Client: The target is a phage tail protein from Hafnia alvei.

Target sequence: MSLYATGTITGALNATTITGTGTKWSDAKIGITNGSVLFVSSNAGVDGVYQVKRVISDTSIELVQPIYKAFTNSKYSILVAESASTAAWSNQLAATLGYYQAQMDGWQQIMTGTGDIALTAPDGTKVTIKSFTKLSNDLDKKANAGDNSDITSISGLKTALQH

Starting minibinder: SEEEKKEVEKYIKQAKKMLKELKKMAKNMPPEYRKLVKKNEENLERIEEMKDEHPEVMKTFVYMLLKIMVILKVIMEANQ

Here is the predicted structure of the unmutated complex.
Amino acid sequence: MSLYATGTITGALNATTITGTGTKWSDAKIGITNGSVLFVSSNAGVDGVYQVKRVISDTSIELVQPIYKAFTNSKYSILVAESASTAAWSNQLAATLGYYQAQMDGWQQIMTGTGDIALTAPDGTKVTIKSFTKLSNDLDKKANAGDNSDITSISGLKTALQH
Amino acid sequence: SEEEKKEVEKYIKQAKKMLKELKKMAKNMPPEYRKLVKKNEENLERIEEMKDEHPEVMKTFVYMLLKIMVILKVIMEANQ
């Protein structure tokens, strides 16, 4: 089996160890070892991706990377490499990479674009956001007119990015 | 805010460490991997340029970049 998802996980920001509840991570039949990949699940998809450094016990795993977003009793999955399933899991990882790279490319238009940017939030919602260039130009026009009422555009962008 | 700037700086430092590792790995791999690593390098450079002006947004971008870099590292290790 190439995927283990039993139980839940808890991990603190900047820690390198996660704690499992209802997990049996050291069971040799499961095959979690150095090089296994942890995906932390959320309603919007994957909240984090980490490499397993080693299995400490049934309920404790050390990660290669520090935790960059905390989770509590979160669902998860661990991709376990087996020789027969390596190509299938590489394809799933490539698709996941493509998805996140496409999201990053879309949001990068905010940094380099000149007009309004149409973005898709993780939940599929379409949001139109001003690029930094357009926002800067709009602020310059308002400063010339003596009014700074458009600052709320940054708040909208922050909300869209958090999904 | 100043806390968000500090968080962005921390994650940029982490991303730089991962990027250095990815660049070393890509030297011995087909050129498409070097292009992917270069794309991540360009994204990190942009985040670093804008972190003081837009720290809340850059925190979100560097967070996405860290996920991309871990996934890319795993794919590269599997295809070495």

Consultant: Every structure here, and every gain, loss or tie, is computed rather than measured.

Client: Can I order V57I, in the binder's third helix, without worrying about losing binding?

Consultant: V57 has no dependable contacts, because the starting design has no reliable placement on the target. Yes, predicted binding holds steady. The slightly larger side chain leaves the placement unresolved.

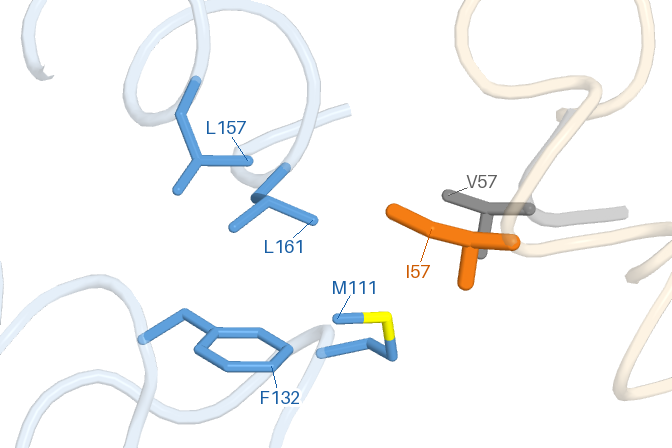
V57I near target M111, F132, L157 and L161, with the old side chain gray, the new one orange and target residues blue. Each close-up shows one of several predicted models, with close polar atoms joined by dashes; the text goes by what most predictions agree on, which may be fewer bonds.

Client: Quick sanity check on R46Q, in helix 2, where the arginine has no known partner: gain, loss, or wash?

Consultant: A predicted wash. Removing the charge does not settle how the binder sits.

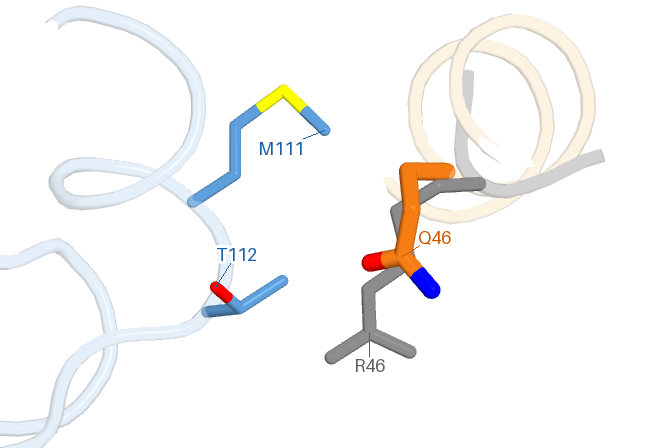
R46Q near target M111 and T112.

Client: K67, in helix 3, also lacks trustworthy contacts. Tell me whether K67P binds better or worse than the running best.

Consultant: Neither; modelled binding looks about equal. Proline usually disrupts helices, but with both versions poorly placed, the tie says little about tolerance.

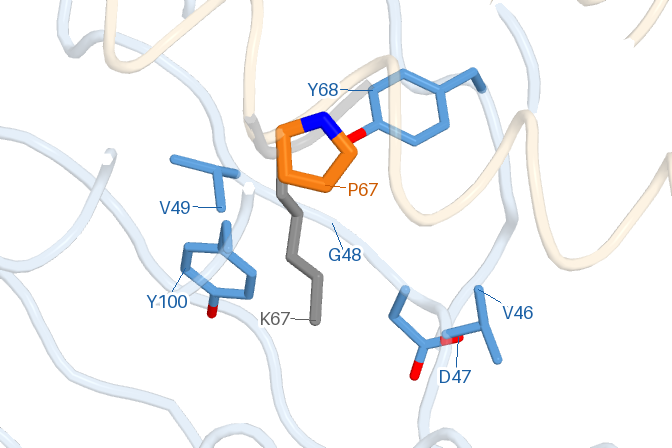
K67P near target V46, D47, G48, V49, Y68 and Y100.

Client: Could you say whether E56N is favourable? E56 is in helix 3, with no established partner.

Consultant: Neutral, by prediction. Exchanging the acid for an amide leaves the docking uncertain.

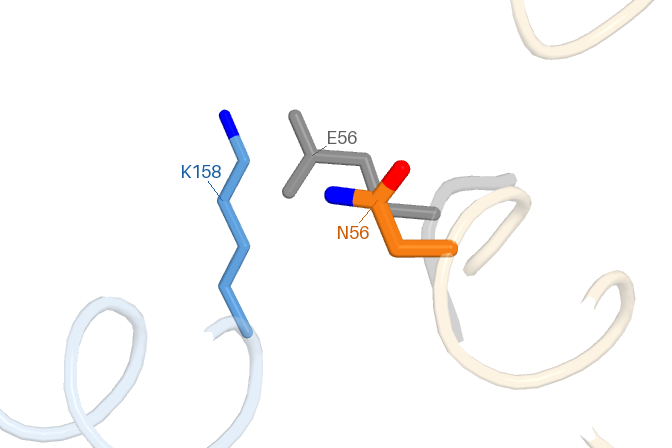
E56N near target K158.

Client: Is V70Y, at another helix 3 position without firm contacts, predicted to strengthen or weaken binding?

Consultant: Predicted to weaken it. Tyrosine is much bulkier, but neither complex is reliable enough to show a cause.

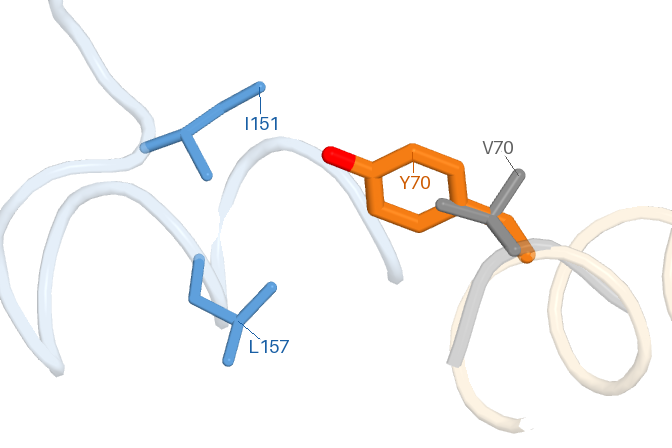
V70Y near target I151 and L157, with the old binder laid onto the new pose.

Client: Can I order Y63K without losing binding? What Y63 touches from helix 3 is unclear.

Consultant: No, binding is expected to drop. A flexible, charged chain replaces a ring, though no credible interface emerges to explain the loss.

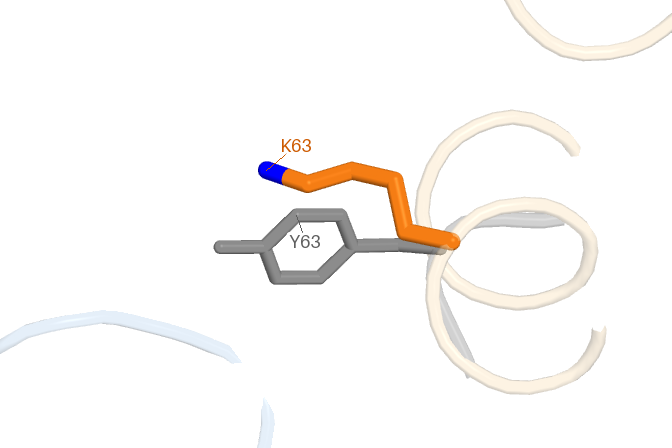
Y63K, with the old binder laid onto the new pose and no target residue close enough to draw.

Client: Back to R46, still without a clear partner. R46Y: gain, loss, or wash?

Consultant: A computed wash. Like glutamine, tyrosine leaves the binder's position undetermined.

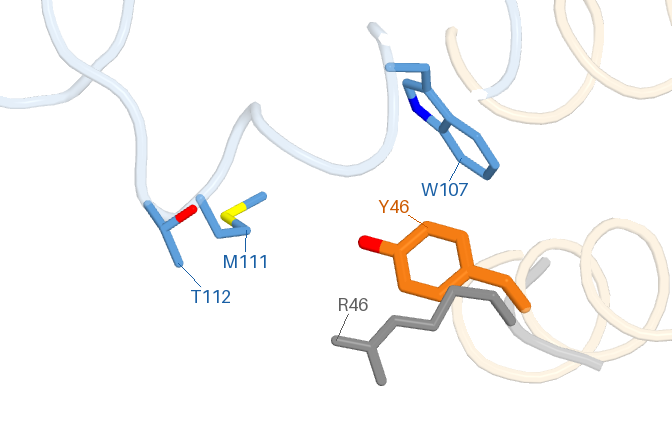
R46Y near target W107, M111 and T112.

Client: M64, in helix 3, has no contacts I can rely on. Does M64Q bind better or worse than the running best?

Consultant: Better, in the prediction, and the binder now has a credible placement. Q64 lies against target Y100 and M104, hydrogen bonding to the backbone of Y100 and to Q103. Glutamine has roughly methionine's reach, and its amide probably fixes the binder against this target helix. M64Q becomes the running best.

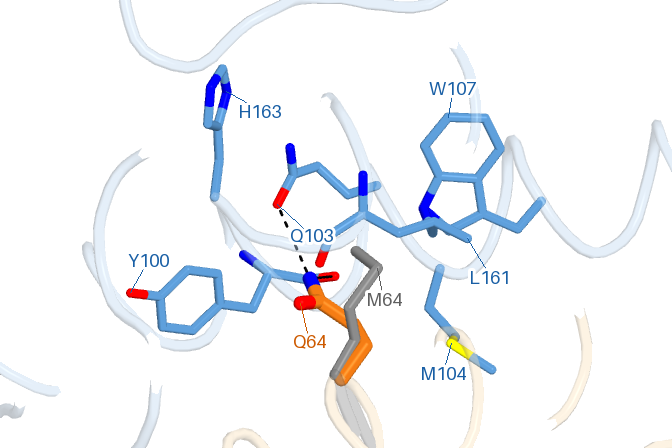
M64Q near target Y100, Q103, M104 and W107.

Client: E77, late in helix 3, hydrogen bonds to target Q51. Is E77N a favourable replacement?

Consultant: No, it is predicted to be unfavourable, and the placement becomes doubtful again. Asparagine is shorter and uncharged, so it may fail to hold Q51. E77 stays.

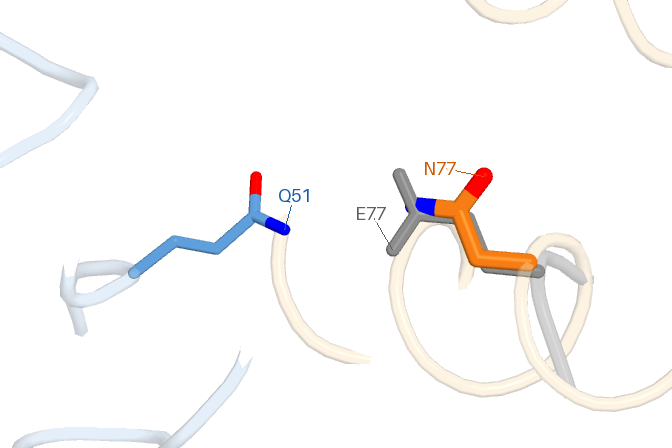
E77N near target Q51.

Client: Y63 now rests against Y68 and K69 in a target loop. Is Y63H predicted to strengthen or weaken binding?

Consultant: Predicted to strengthen it. H63 keeps those contacts and adds a hydrogen bond to the backbone of target Y68. Elsewhere, binder Q64 gains contact with target W107, while binder N43 loses its hydrogen bond to Q108. A compact ring that both packs and bonds seems to suit this loop; lysine, tried on the starting design, has no ring. Y63H joins the running best.

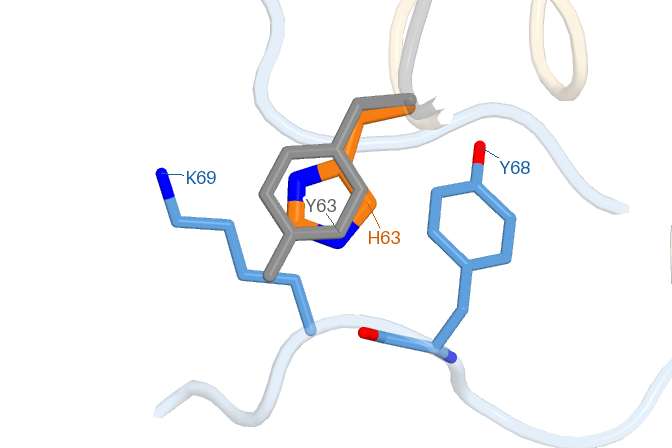
Y63H near target Y68 and K69.

Client: I75, in helix 3, touches target L93, A94 and L97. Can I order I75L without losing binding?

Consultant: Yes, binding is expected to hold steady. L75 keeps those neighbours and reaches target S90. Binder N43 regains its bond to Q108, but binder R46, M58 and T60 lose touch with T112, M111 and W107, respectively. The similar hydrophobic side chains probably cover this patch comparably. I75 stays.

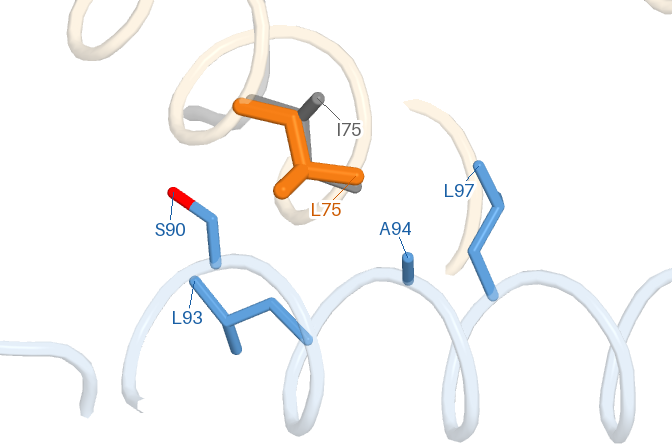
I75L near target S90, L93, A94 and L97.

Client: L66, in helix 3, leans on target Y68. Quick check on L66D: gain, loss, or wash?

Consultant: A predicted loss, with no dependable docking left. Aspartate is short, charged and poor in helices, so it likely cannot cover the tyrosine ring as leucine does.

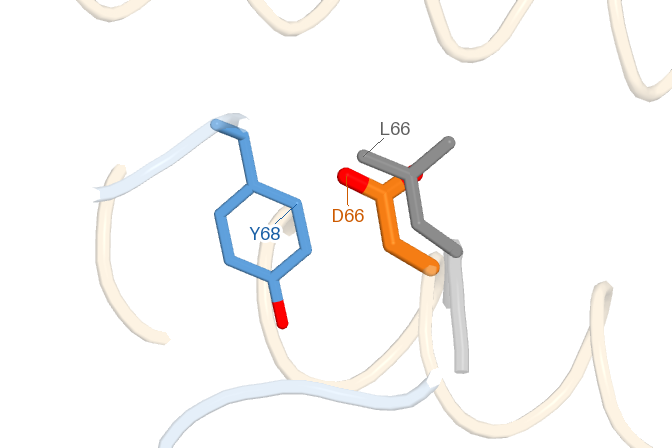
L66D near target Y68.

Client: V70 now nestles against target V49, Y50 and Q65. Does V70Y on this design bind better or worse than the running best?

Consultant: Far worse, as modelled, and the binder loses its defined position. The space beside the target's strands probably fits valine but not a large ring, consistent with the earlier loss.

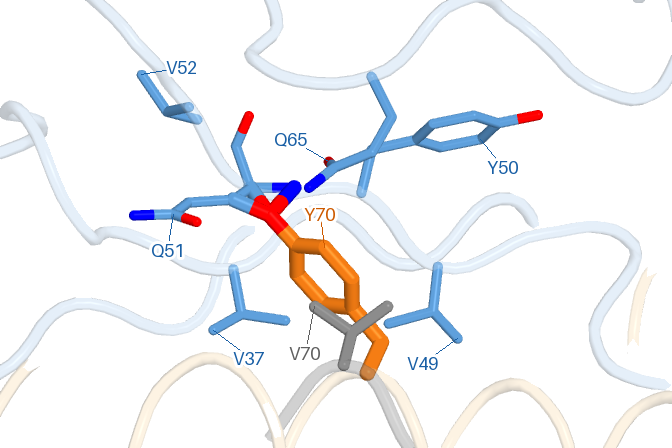
V70Y near target V37, V49, Y50, Q51 and Q65.

Client: I71, in helix 3, contacts target V49, L93, T96, L97 and Y100. Would I71E be favourable?

Consultant: No, the prediction is strongly unfavourable, and the placement turns unreliable. This largely hydrophobic pocket lies between a target strand and helix, and burying a charge there is probably costly.

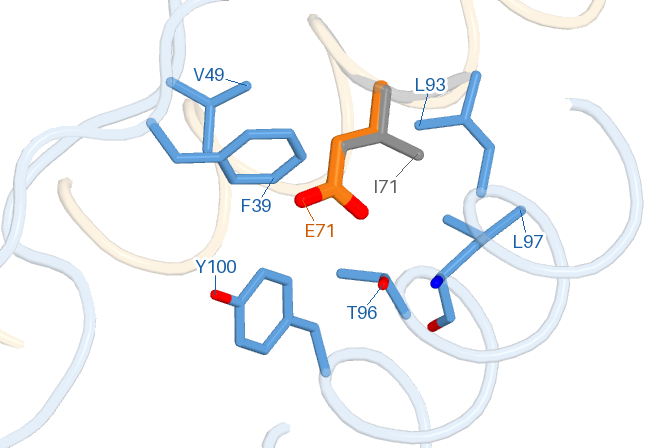
I71E near target V49, L93, T96, L97 and Y100, with the variant laid onto the earlier design's pose.

Client: I75 still meets target L93, A94 and L97. Is I75F predicted to strengthen or weaken binding?

Consultant: Neither; predicted binding stays about the same. F75 touches L93 and A94 but not L97. Binder I71 loses target L93 and binder A78 loses W89, while binder N43 bonds to Q108. The site seems to accept varied hydrophobic shapes without rewarding bulk.

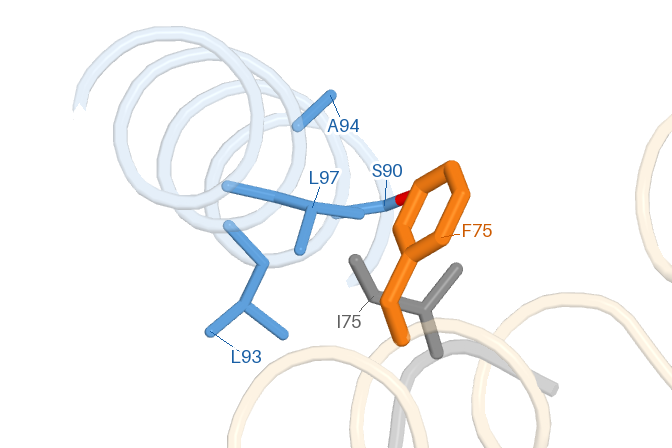
I75F near target S90, L93, A94 and L97.

Client: Y11, in helix 1, touches target L13 and Y68 and hydrogen bonds to the Y68 backbone. Can I order Y11L without losing binding?

Consultant: Yes, predicted binding improves greatly. L11 keeps only the packing against Y68, while binder T60 and F61 lose contact with target L161 and M104, respectively. The contacts do not explain the gain, though leucine may fit better beside the loop or favour the helix. Y11L enters the running best.

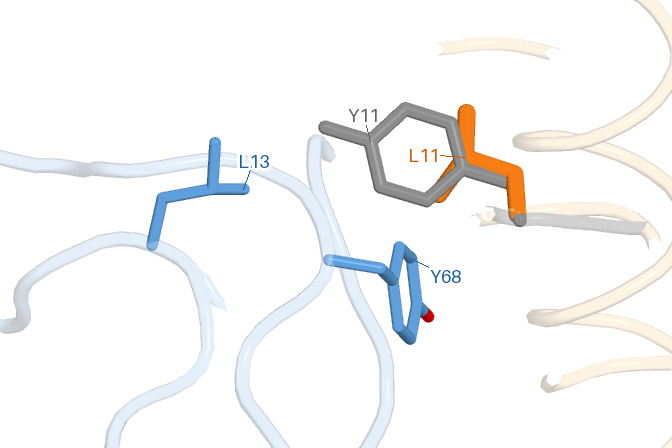
Y11L near target L13 and Y68.

Client: On that design, I75 again touches target L93, A94 and L97. I75L: gain, loss, or wash?

Consultant: A computed wash. Leucine again adds target S90 without apparent benefit, suggesting that isoleucine already covers the patch adequately. I75 stays.

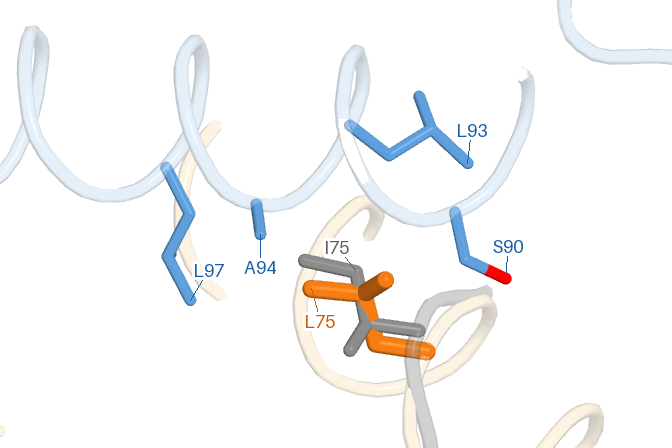
I75L in the L11 design, near target S90, L93, A94 and L97.

Client: R46 now lies along target Q108, M111 and T112. Does R46K bind better or worse than the running best?

Consultant: Neither; predicted binding looks about equal. K46 retains M111 and T112 but gives up Q108. Either long, positive side chain can probably cover this surface, so R46 stays.

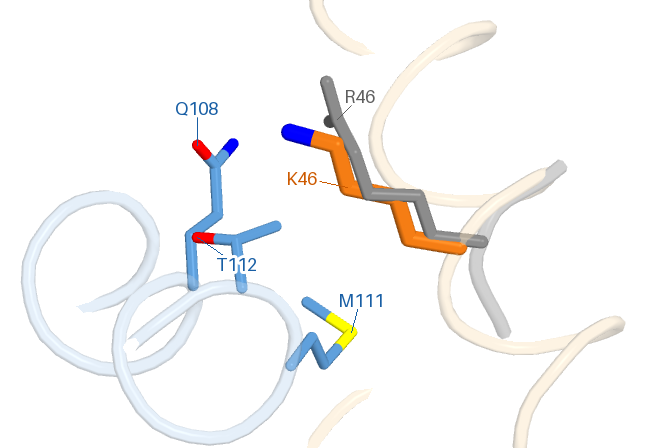
R46K near target Q108, M111 and T112.

Client: Which design is best overall?

Consultant: The one carrying M64Q, Y63H and Y11L. It has a confidently modelled interface and is predicted to bind far better than the start.

Final sequence: SEEEKKEVEKLIKQAKKMLKELKKMAKNMPPEYRKLVKKNEENLERIEEMKDEHPEVMKTFVHQLLKIMVILKVIMEANQ

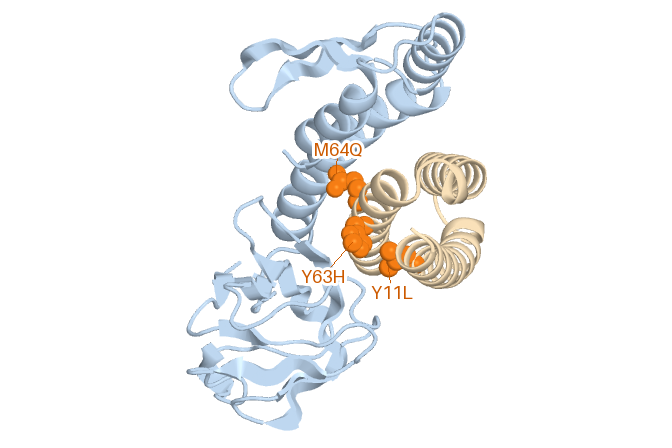
The final complex, with the target pale blue, the binder pale orange and side chains that differ from the start as orange spheres.

Client: What does this target want from a binder?

Consultant: The predictions favor an interface carried by helix 3. At its hydrophobic centre, binder V70 stays small against target V49 and Y50, and I71 fills the pocket around V49, L93, L97 and Y100. Binder I68 and V74 extend that packing, while M50, M58 and F61 cover the region of target W107, M111 and F132, though none of these was varied.

Polar groups are favored where they find partners: glutamine at binder 64 for target Y100 and Q103, histidine at 63 for the Y68 backbone, and glutamate at 77 for Q51. Leucines at binder 11 and 66 suit target Y68. Position 75 accepts isoleucine, leucine or phenylalanine, and 46 accepts arginine or lysine.

The predictions argue most against tyrosine at binder 70 and glutamate at 71, and also against aspartate at 66, asparagine at 77 and, less certainly, lysine at 63. Ties from before the binder had a credible placement are weak evidence, especially proline at 67, since K67 ends up hydrogen bonding to the backbone of target V46.